The target is the tRNA-specific adenosine deaminase of Candidatus Hamiltonella defensa, an enzyme of the family that converts adenosine to inosine in tRNA. The site is a mostly helical surface formed by two stretches far apart in the sequence, and the binder is a 119-residue nanobody.

Target sequence: MNIKTLPAPDSELDHHYWMRHALSLAEQAQASGEVPIGAVVVVNNQSIGEGWNQSVMCHDPTAHAEIIALRQAGRHQKNYRLVNATLYVTLEPCMMCVGAIMHSRIRGLVYGAPDPKKGGVAFLTRMMNIQVKRIDIKTDVLSQTCSRMLVDFFQQRRREQKAQVLKK

Starting nanobody: EVQLLESGGGLVQPGGSLRLSCAASGRPVSSMILAWFRQAPGKERELVSEITPRGYTHYADSVKGRFTISRDNSKNTLYLQMNSLKPEDTAVYYCNAFPRVRGEFVEYWGQGTLVTVSS

Numbering runs sequentially along each chain, without an antibody scheme. All structures, and all gains, losses and ties described here, come from computation rather than measurement.

At the start, the nanobody's CDR3 and framework cover the target's Leu13 to Ser24, while CDR2 reaches Glu27, Gln30 and the stretch from Leu142 to Asp152. Each variant is built on and compared with the best design so far, called the baseline, and its mutations are kept only if it does better. Mutations always refer to the nanobody.

## Variant 1: H58D

What happens when His58 in CDR2 becomes aspartate?

Result: H58D is predicted to destabilize the complex. His58 rests against the target's Leu142 and Gln144. Aspartate keeps both contacts and adds hydrogen bonds to Gln144 and Thr145, including their backbone. The cost of partly burying a negative charge may outweigh these new bonds.

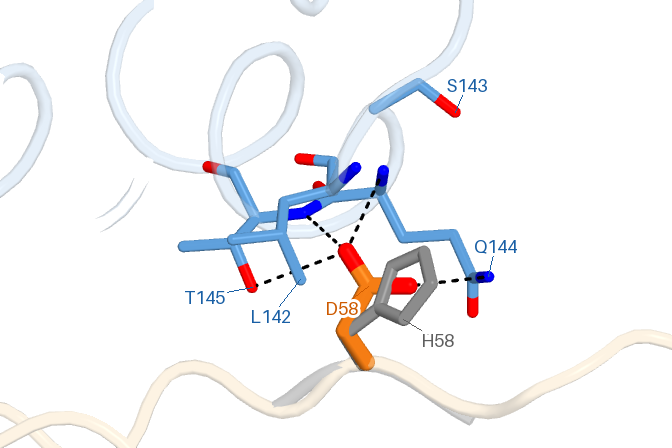
H58D beside the target's Leu142 to Thr145, with the old side chain gray, the new one orange and target residues blue. Throughout, dashed lines are the polar contacts of just the one model drawn; the text follows the consensus of the predictions, so the two can differ.

## Variant 2: N96D

How does a negative charge at CDR3 position 96 fare?

Result: The complex is predicted to be less stable with N96D. Asn96 hydrogen-bonds to the target's Arg20, and aspartate turns this into a salt bridge. Arg20 already pairs with the nanobody's Glu50 and Glu107, so a third acid may bring more repulsion than attraction.

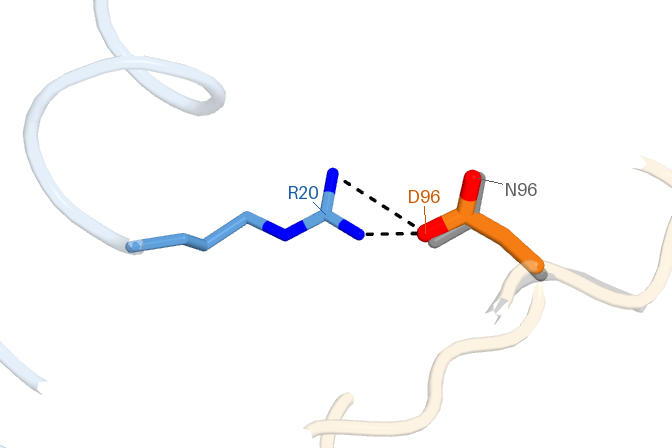
N96D with the target's Arg20.

## Variant 3: E50D

What if the nanobody's Glu50, in CDR2, is shortened by one carbon?

Result: E50D is predicted to destabilize the complex. Glutamate hydrogen-bonds to the target's His16, forms a salt bridge with Arg20 and packs against Leu142. Aspartate trades all this for a hydrogen bond to Thr145, and framework Phe37 loses contact with His16. The charge is unchanged, so reach seems to matter.

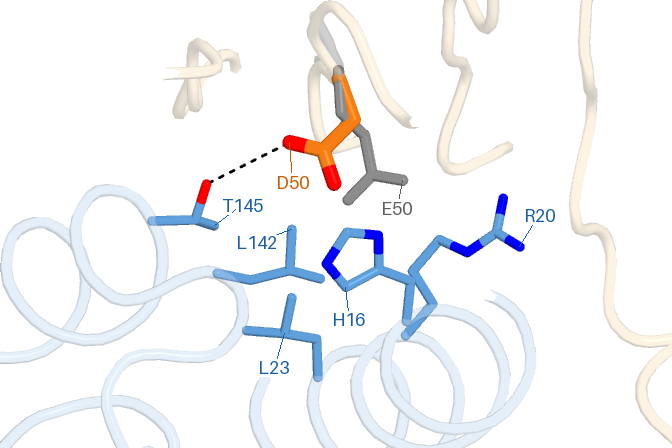
E50D with the target's His16, Arg20, Leu23, Leu142 and Thr145.

## Variant 4: T52K

What does lysine do in place of CDR2's Thr52?

Result: T52K is predicted to destabilize the complex severely. Thr52 only grazes the target's Glu27 and Thr145, and the variant yields no reliable binding arrangement. Lysine could in principle pair with Glu27, but there may be too little room for it.

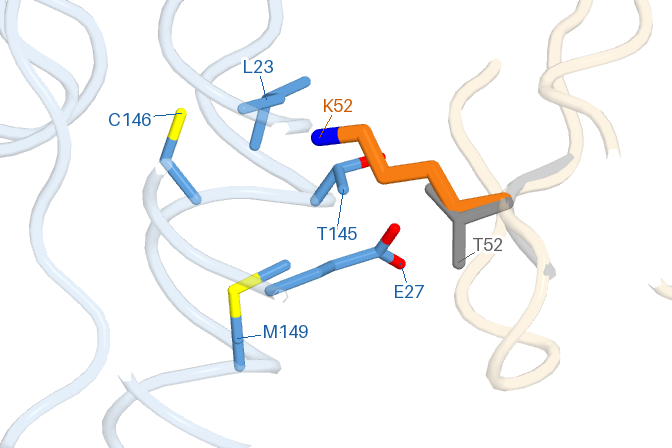
T52K, overlaid on the earlier design's pose, with the target's Leu23, Glu27, Thr145, Cys146 and Met149.

## Variant 5: P53A and R54L

What follows when two CDR2 neighbors, Pro53 and Arg54, become alanine and leucine?

Result: The pair is predicted to stabilize the complex and enters the baseline. Previously, Pro53 lay against the target's Glu27 and Arg54 against Gln30. Now both positions hydrogen-bond to Glu27 through their backbone, and Leu54 packs against Glu27 and Gln30, although the nanobody's Glu50 loses contact with Leu142. Removing proline frees a backbone NH, which could explain one new bond, but neither mutation can be credited alone.

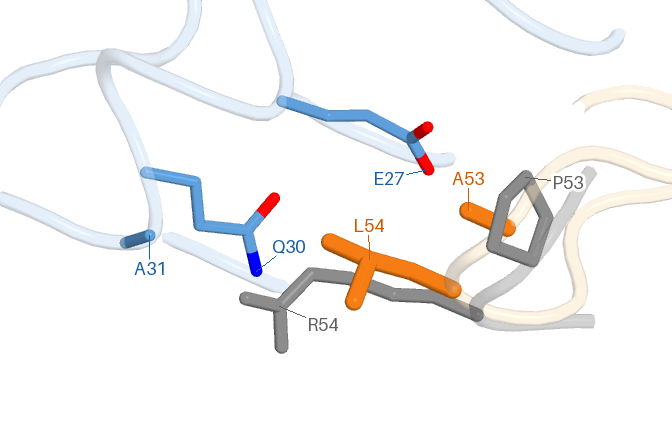
P53A and R54L with the target's Glu27, Gln30 and Ala31.

## Variant 6: F98I

What comes of exchanging CDR3's Phe98 for another hydrophobic residue, isoleucine?

Result: A large destabilization is predicted for F98I. Phe98 sits against the target's Tyr17, Arg20 and His21, whereas the variant has no dependable pose. These three flat groups probably suit an aromatic ring better than a branched chain.

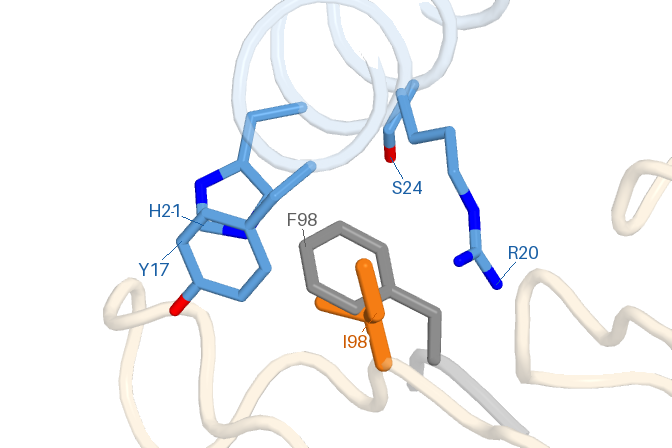
F98I with the target's Tyr17, Arg20, His21 and Ser24.

## Variant 7: L54P

How does the CDR2 loop respond to proline at position 54?

Result: L54P is predicted to destabilize the complex. Proline lacks the NH for Leu54's backbone bond to the target's Glu27, and it no longer packs against Gln30. The nanobody's Thr52 and Ala53 also lose hydrogen bonds to Glu27, as does Thr57 to Thr145. Gains by its Glu50 at Leu142 and His58 at Gln144 apparently cannot compensate.

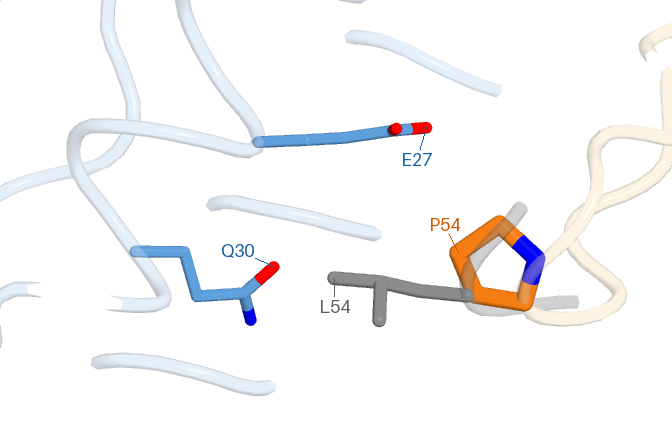
L54P with the target's Glu27 and Gln30.

## Variant 8: Y59L

What is the effect of leucine in place of Tyr59 in CDR2?

Result: Y59L is predicted to leave stability about unchanged and is not kept. Tyr59 hydrogen-bonds to the target's Gln144 through its backbone, while Leu59 makes only marginal contact. Neither the ring nor that bond appears decisive by itself.

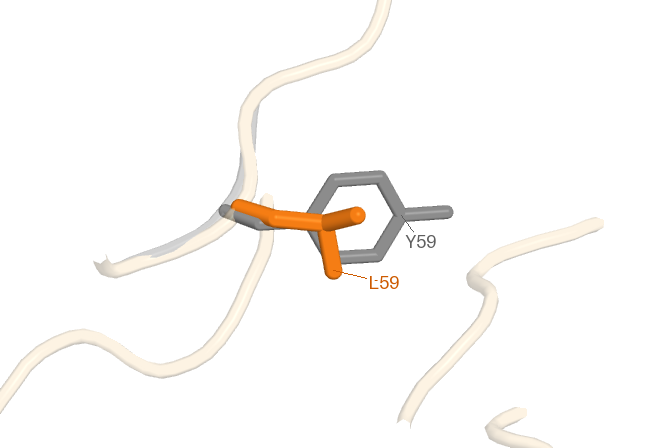
Y59L, with no target residue close enough to be drawn.

## Variant 9: H58Q

What does glutamine do in place of His58?

Result: H58Q is predicted to stabilize the complex and joins the baseline. Glutamine preserves the packing against the target's Leu142 and Gln144 and adds hydrogen bonds to the backbone of Gln144 and Thr145. The nanobody's Thr52 also gains contact with Leu23. Aspartate made similar bonds yet fared worse, which suggests that this spot prefers a longer, neutral partner.

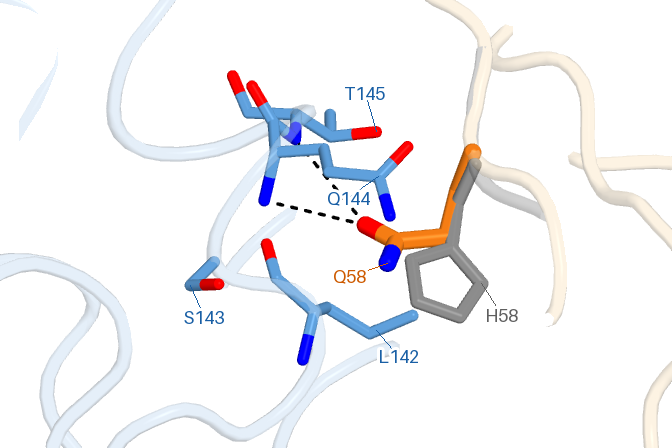
H58Q with the target's Leu142, Ser143, Gln144 and Thr145.

## Variant 10: E50K and L54E

What if CDR2 takes lysine at position 50 and glutamate at 54?

Result: Together they are predicted to destabilize the complex greatly. No trustworthy pose emerges to replace Glu50's bonds with the target's His16 and Arg20, or Leu54's hold on Glu27 and Gln30. Either mutation could be responsible, since Lys50 would face the positive Arg20 and Glu54 the negative Glu27.

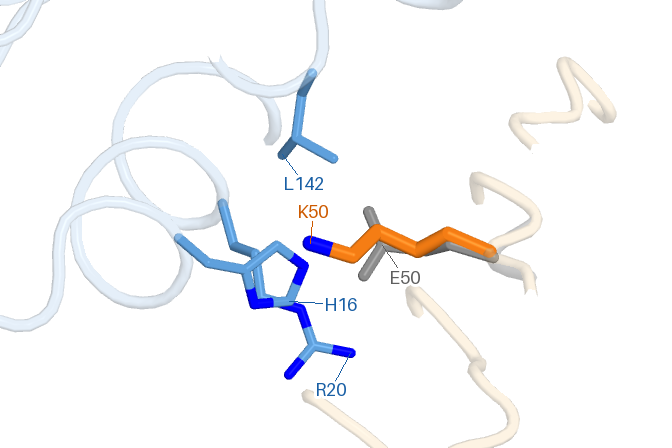
E50K, overlaid on the earlier design's pose, with the target's His16, Arg20 and Leu142.

## Variant 11: L54Y and Y59R

How do tyrosine at 54 and arginine at 59 work together in CDR2?

Result: The predicted effect is neutral, so the baseline stands. Like leucine, Tyr54 packs against the target's Glu27 and Gln30 and keeps the backbone bond to Glu27. Arg59 retains the backbone bond to Gln144. Bonds made by the main chain can plausibly survive quite different side chains.

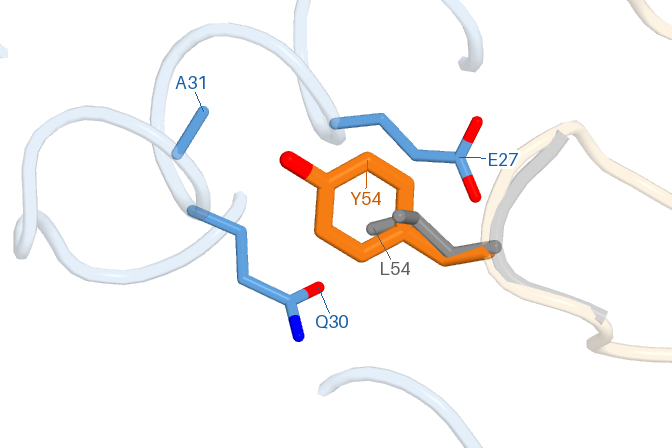
L54Y with the target's Glu27, Gln30 and Ala31.

## Variant 12: I33K and L54Q

What happens when Ile33 in CDR1 becomes lysine and Leu54 in CDR2 becomes glutamine?

Result: This combination is predicted to destabilize the complex sharply. Ile33 packs against the target's Arg20, while Lys33 instead bonds to Ser24 and forms a salt bridge with Glu27. Gln54 hardly reaches Glu27, the nanobody's Thr52 and Ala53 lose their bonds to it, and Thr52 leaves Leu23. Lysine may be drawing Glu27 away from CDR2, though the two mutations cannot be separated.

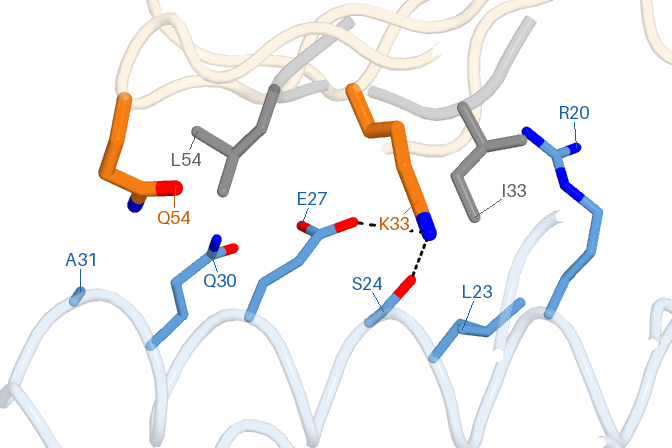
I33K and L54Q with the target's Arg20, Leu23, Ser24, Glu27, Gln30 and Ala31.

## Variant 13: N96W and F98Y

What do two larger side chains do at CDR3 positions 96 and 98?

Result: The complex is predicted to be far less stable. In the baseline, Asn96 hydrogen-bonds to the target's Arg20 and Phe98 lies against Tyr17 and Arg20. The variant cannot be placed with confidence. Crowding by tryptophan is plausible, but tyrosine's added hydroxyl could also contribute.

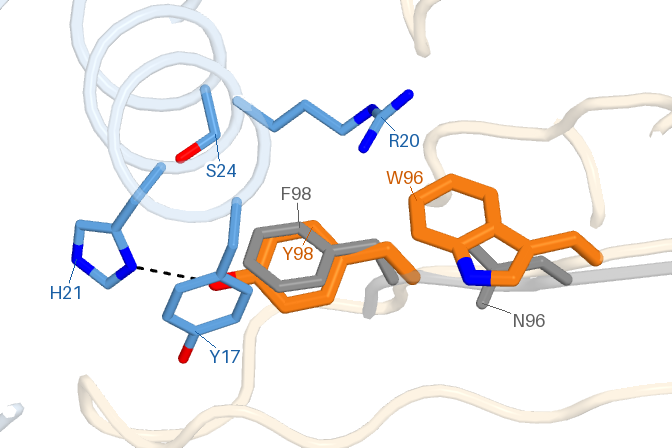
N96W and F98Y with the target's Tyr17, Arg20, His21 and Ser24.

## Variant 14: Y56K

How does lysine compare with tyrosine at CDR2 position 56?

Result: Y56K is predicted to destabilize the complex heavily. Tyr56 links the two stretches of the site, hydrogen-bonding to the target's Gln30 while packing against Arg148, Met149 and Asp152. With lysine, no convincing pose is found. A flexible chain probably cannot replace the ring's broad surface, and Arg148 may repel it.

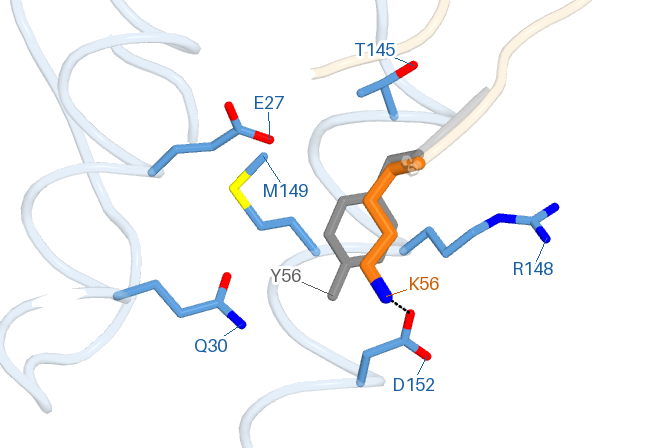
Y56K with the target's Glu27, Gln30, Thr145, Arg148, Met149 and Asp152.

## Variant 15: Q58P and F105D

What follows from proline at 58 in CDR2 and aspartate at 105 in CDR3?

Result: A major loss of stability is predicted, and the pose becomes uncertain. Proline cannot reproduce Gln58's hydrogen bonds to the target's Gln144 and Thr145, and aspartate removes the Phe105 ring that covers His21 and Ser24. Either loss might account for the outcome.

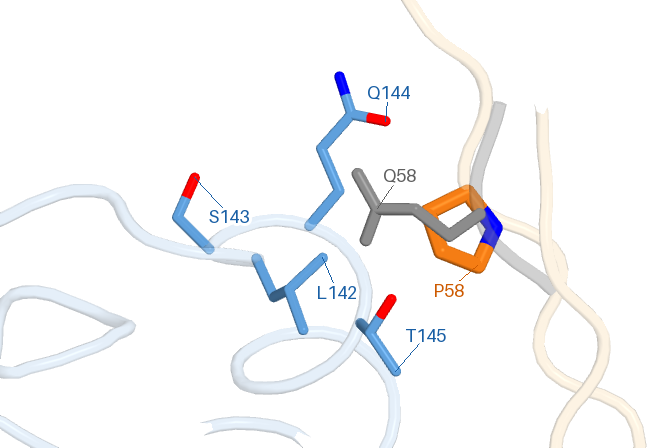
Q58P with the target's Leu142, Ser143, Gln144 and Thr145.

## Variant 16: T52N

What if Thr52 becomes asparagine, another small polar residue?

Result: T52N is predicted to destabilize the complex. In this baseline, Thr52 packs against the target's Leu23 and hydrogen-bonds to Glu27, whereas asparagine merely brushes Glu27, Thr145 and Met149. The nanobody's Ala53 and Leu54 lose their backbone bonds to Glu27, and Leu54 leaves Gln30, though Phe37 gains contact with Leu13. Given lysine's result too, threonine's compact shape seems to help seat the loop.

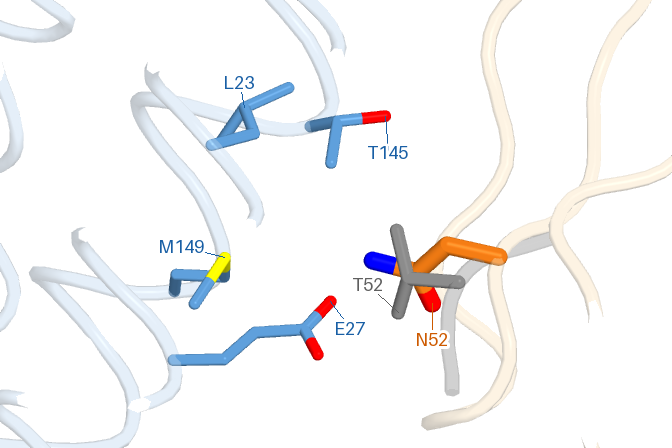
T52N with the target's Leu23, Glu27, Thr145 and Met149.

## Variant 17: Q58D

How does aspartate at position 58 compare with glutamine?

Result: Q58D is predicted to destabilize the complex by a wide margin. Glutamine's packing and hydrogen bonds give way to faint contact with the target's Leu142 to Thr145. The nanobody's Thr57 and Tyr59 lose their backbone bonds to Thr145 and Gln144, and Phe37 leaves His16. Again, a short, charged side chain seems a poor match here.

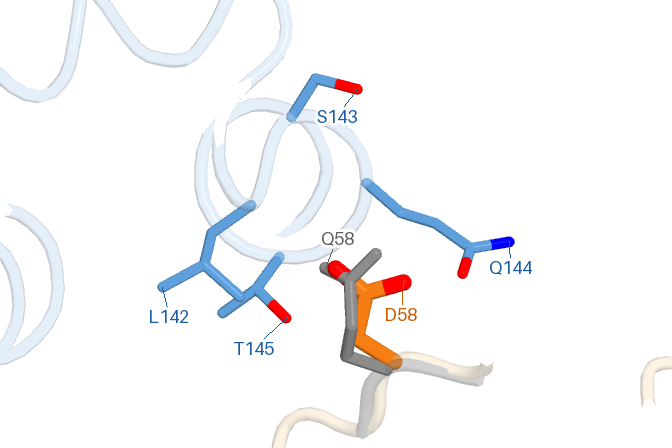
Q58D with the target's Leu142, Ser143, Gln144 and Thr145.

## Variant 18: P99L

What is the effect of leucine in place of CDR3's Pro99?

Result: P99L is predicted to stabilize the complex and is kept. Neither residue touches the target consistently, and the only change elsewhere is that the nanobody's Glu50 loses its packing against Arg20 while keeping the salt bridge. The contacts do not explain the gain, though the loop may sit more easily without proline.

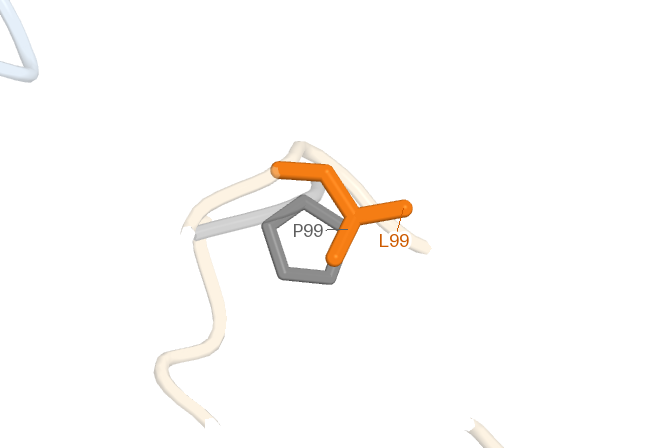
P99L, with no target residue near enough to be drawn.

## The final design

The best design carries P53A, R54L, H58Q and P99L. It is predicted to form a far more stable complex than the starting nanobody, with a confidently modelled interface.

Final nanobody: EVQLLESGGGLVQPGGSLRLSCAASGRPVSSMILAWFRQAPGKERELVSEITALGYTQYADSVKGRFTISRDNSKNTLYLQMNSLKPEDTAVYYCNAFLRVRGEFVEYWGQGTLVTVSS

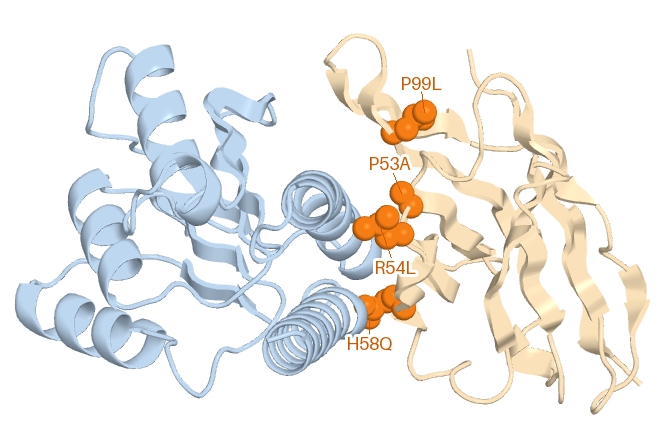
The whole final complex, with the target pale blue, the binder pale orange and side chains that differ from the start as orange spheres.

## What this target wants

Around the target's Arg20, the predictions favor a glutamate at nanobody position 50 that also reaches His16, a neutral Asn96 and an aromatic Phe98. The nanobody's Ile33, Phe37, Leu47, Phe105 and Glu107 complete this patch, and its Arg100 pairs with the target's own Glu50, though none of these is tested alone.

At the target's Glu27, they favor a compact Thr52 and free backbone NH groups at 53 and 54, with leucine or perhaps tyrosine at 54 lying against Gln30. Along the target's Leu142 to Asp152, they favor the ring of Tyr56 and a neutral, hydrogen-bonding Gln58. Position 59 appears tolerant, and leucine is preferred to proline at 99.

The predictions argue against shortening the nanobody's Glu50 and against aspartate at 58 or 96, lysine at 52 or 56, asparagine at 52, proline at 54 and isoleucine at 98. A new salt bridge or hydrogen bond does not by itself ensure a more stable modelled complex.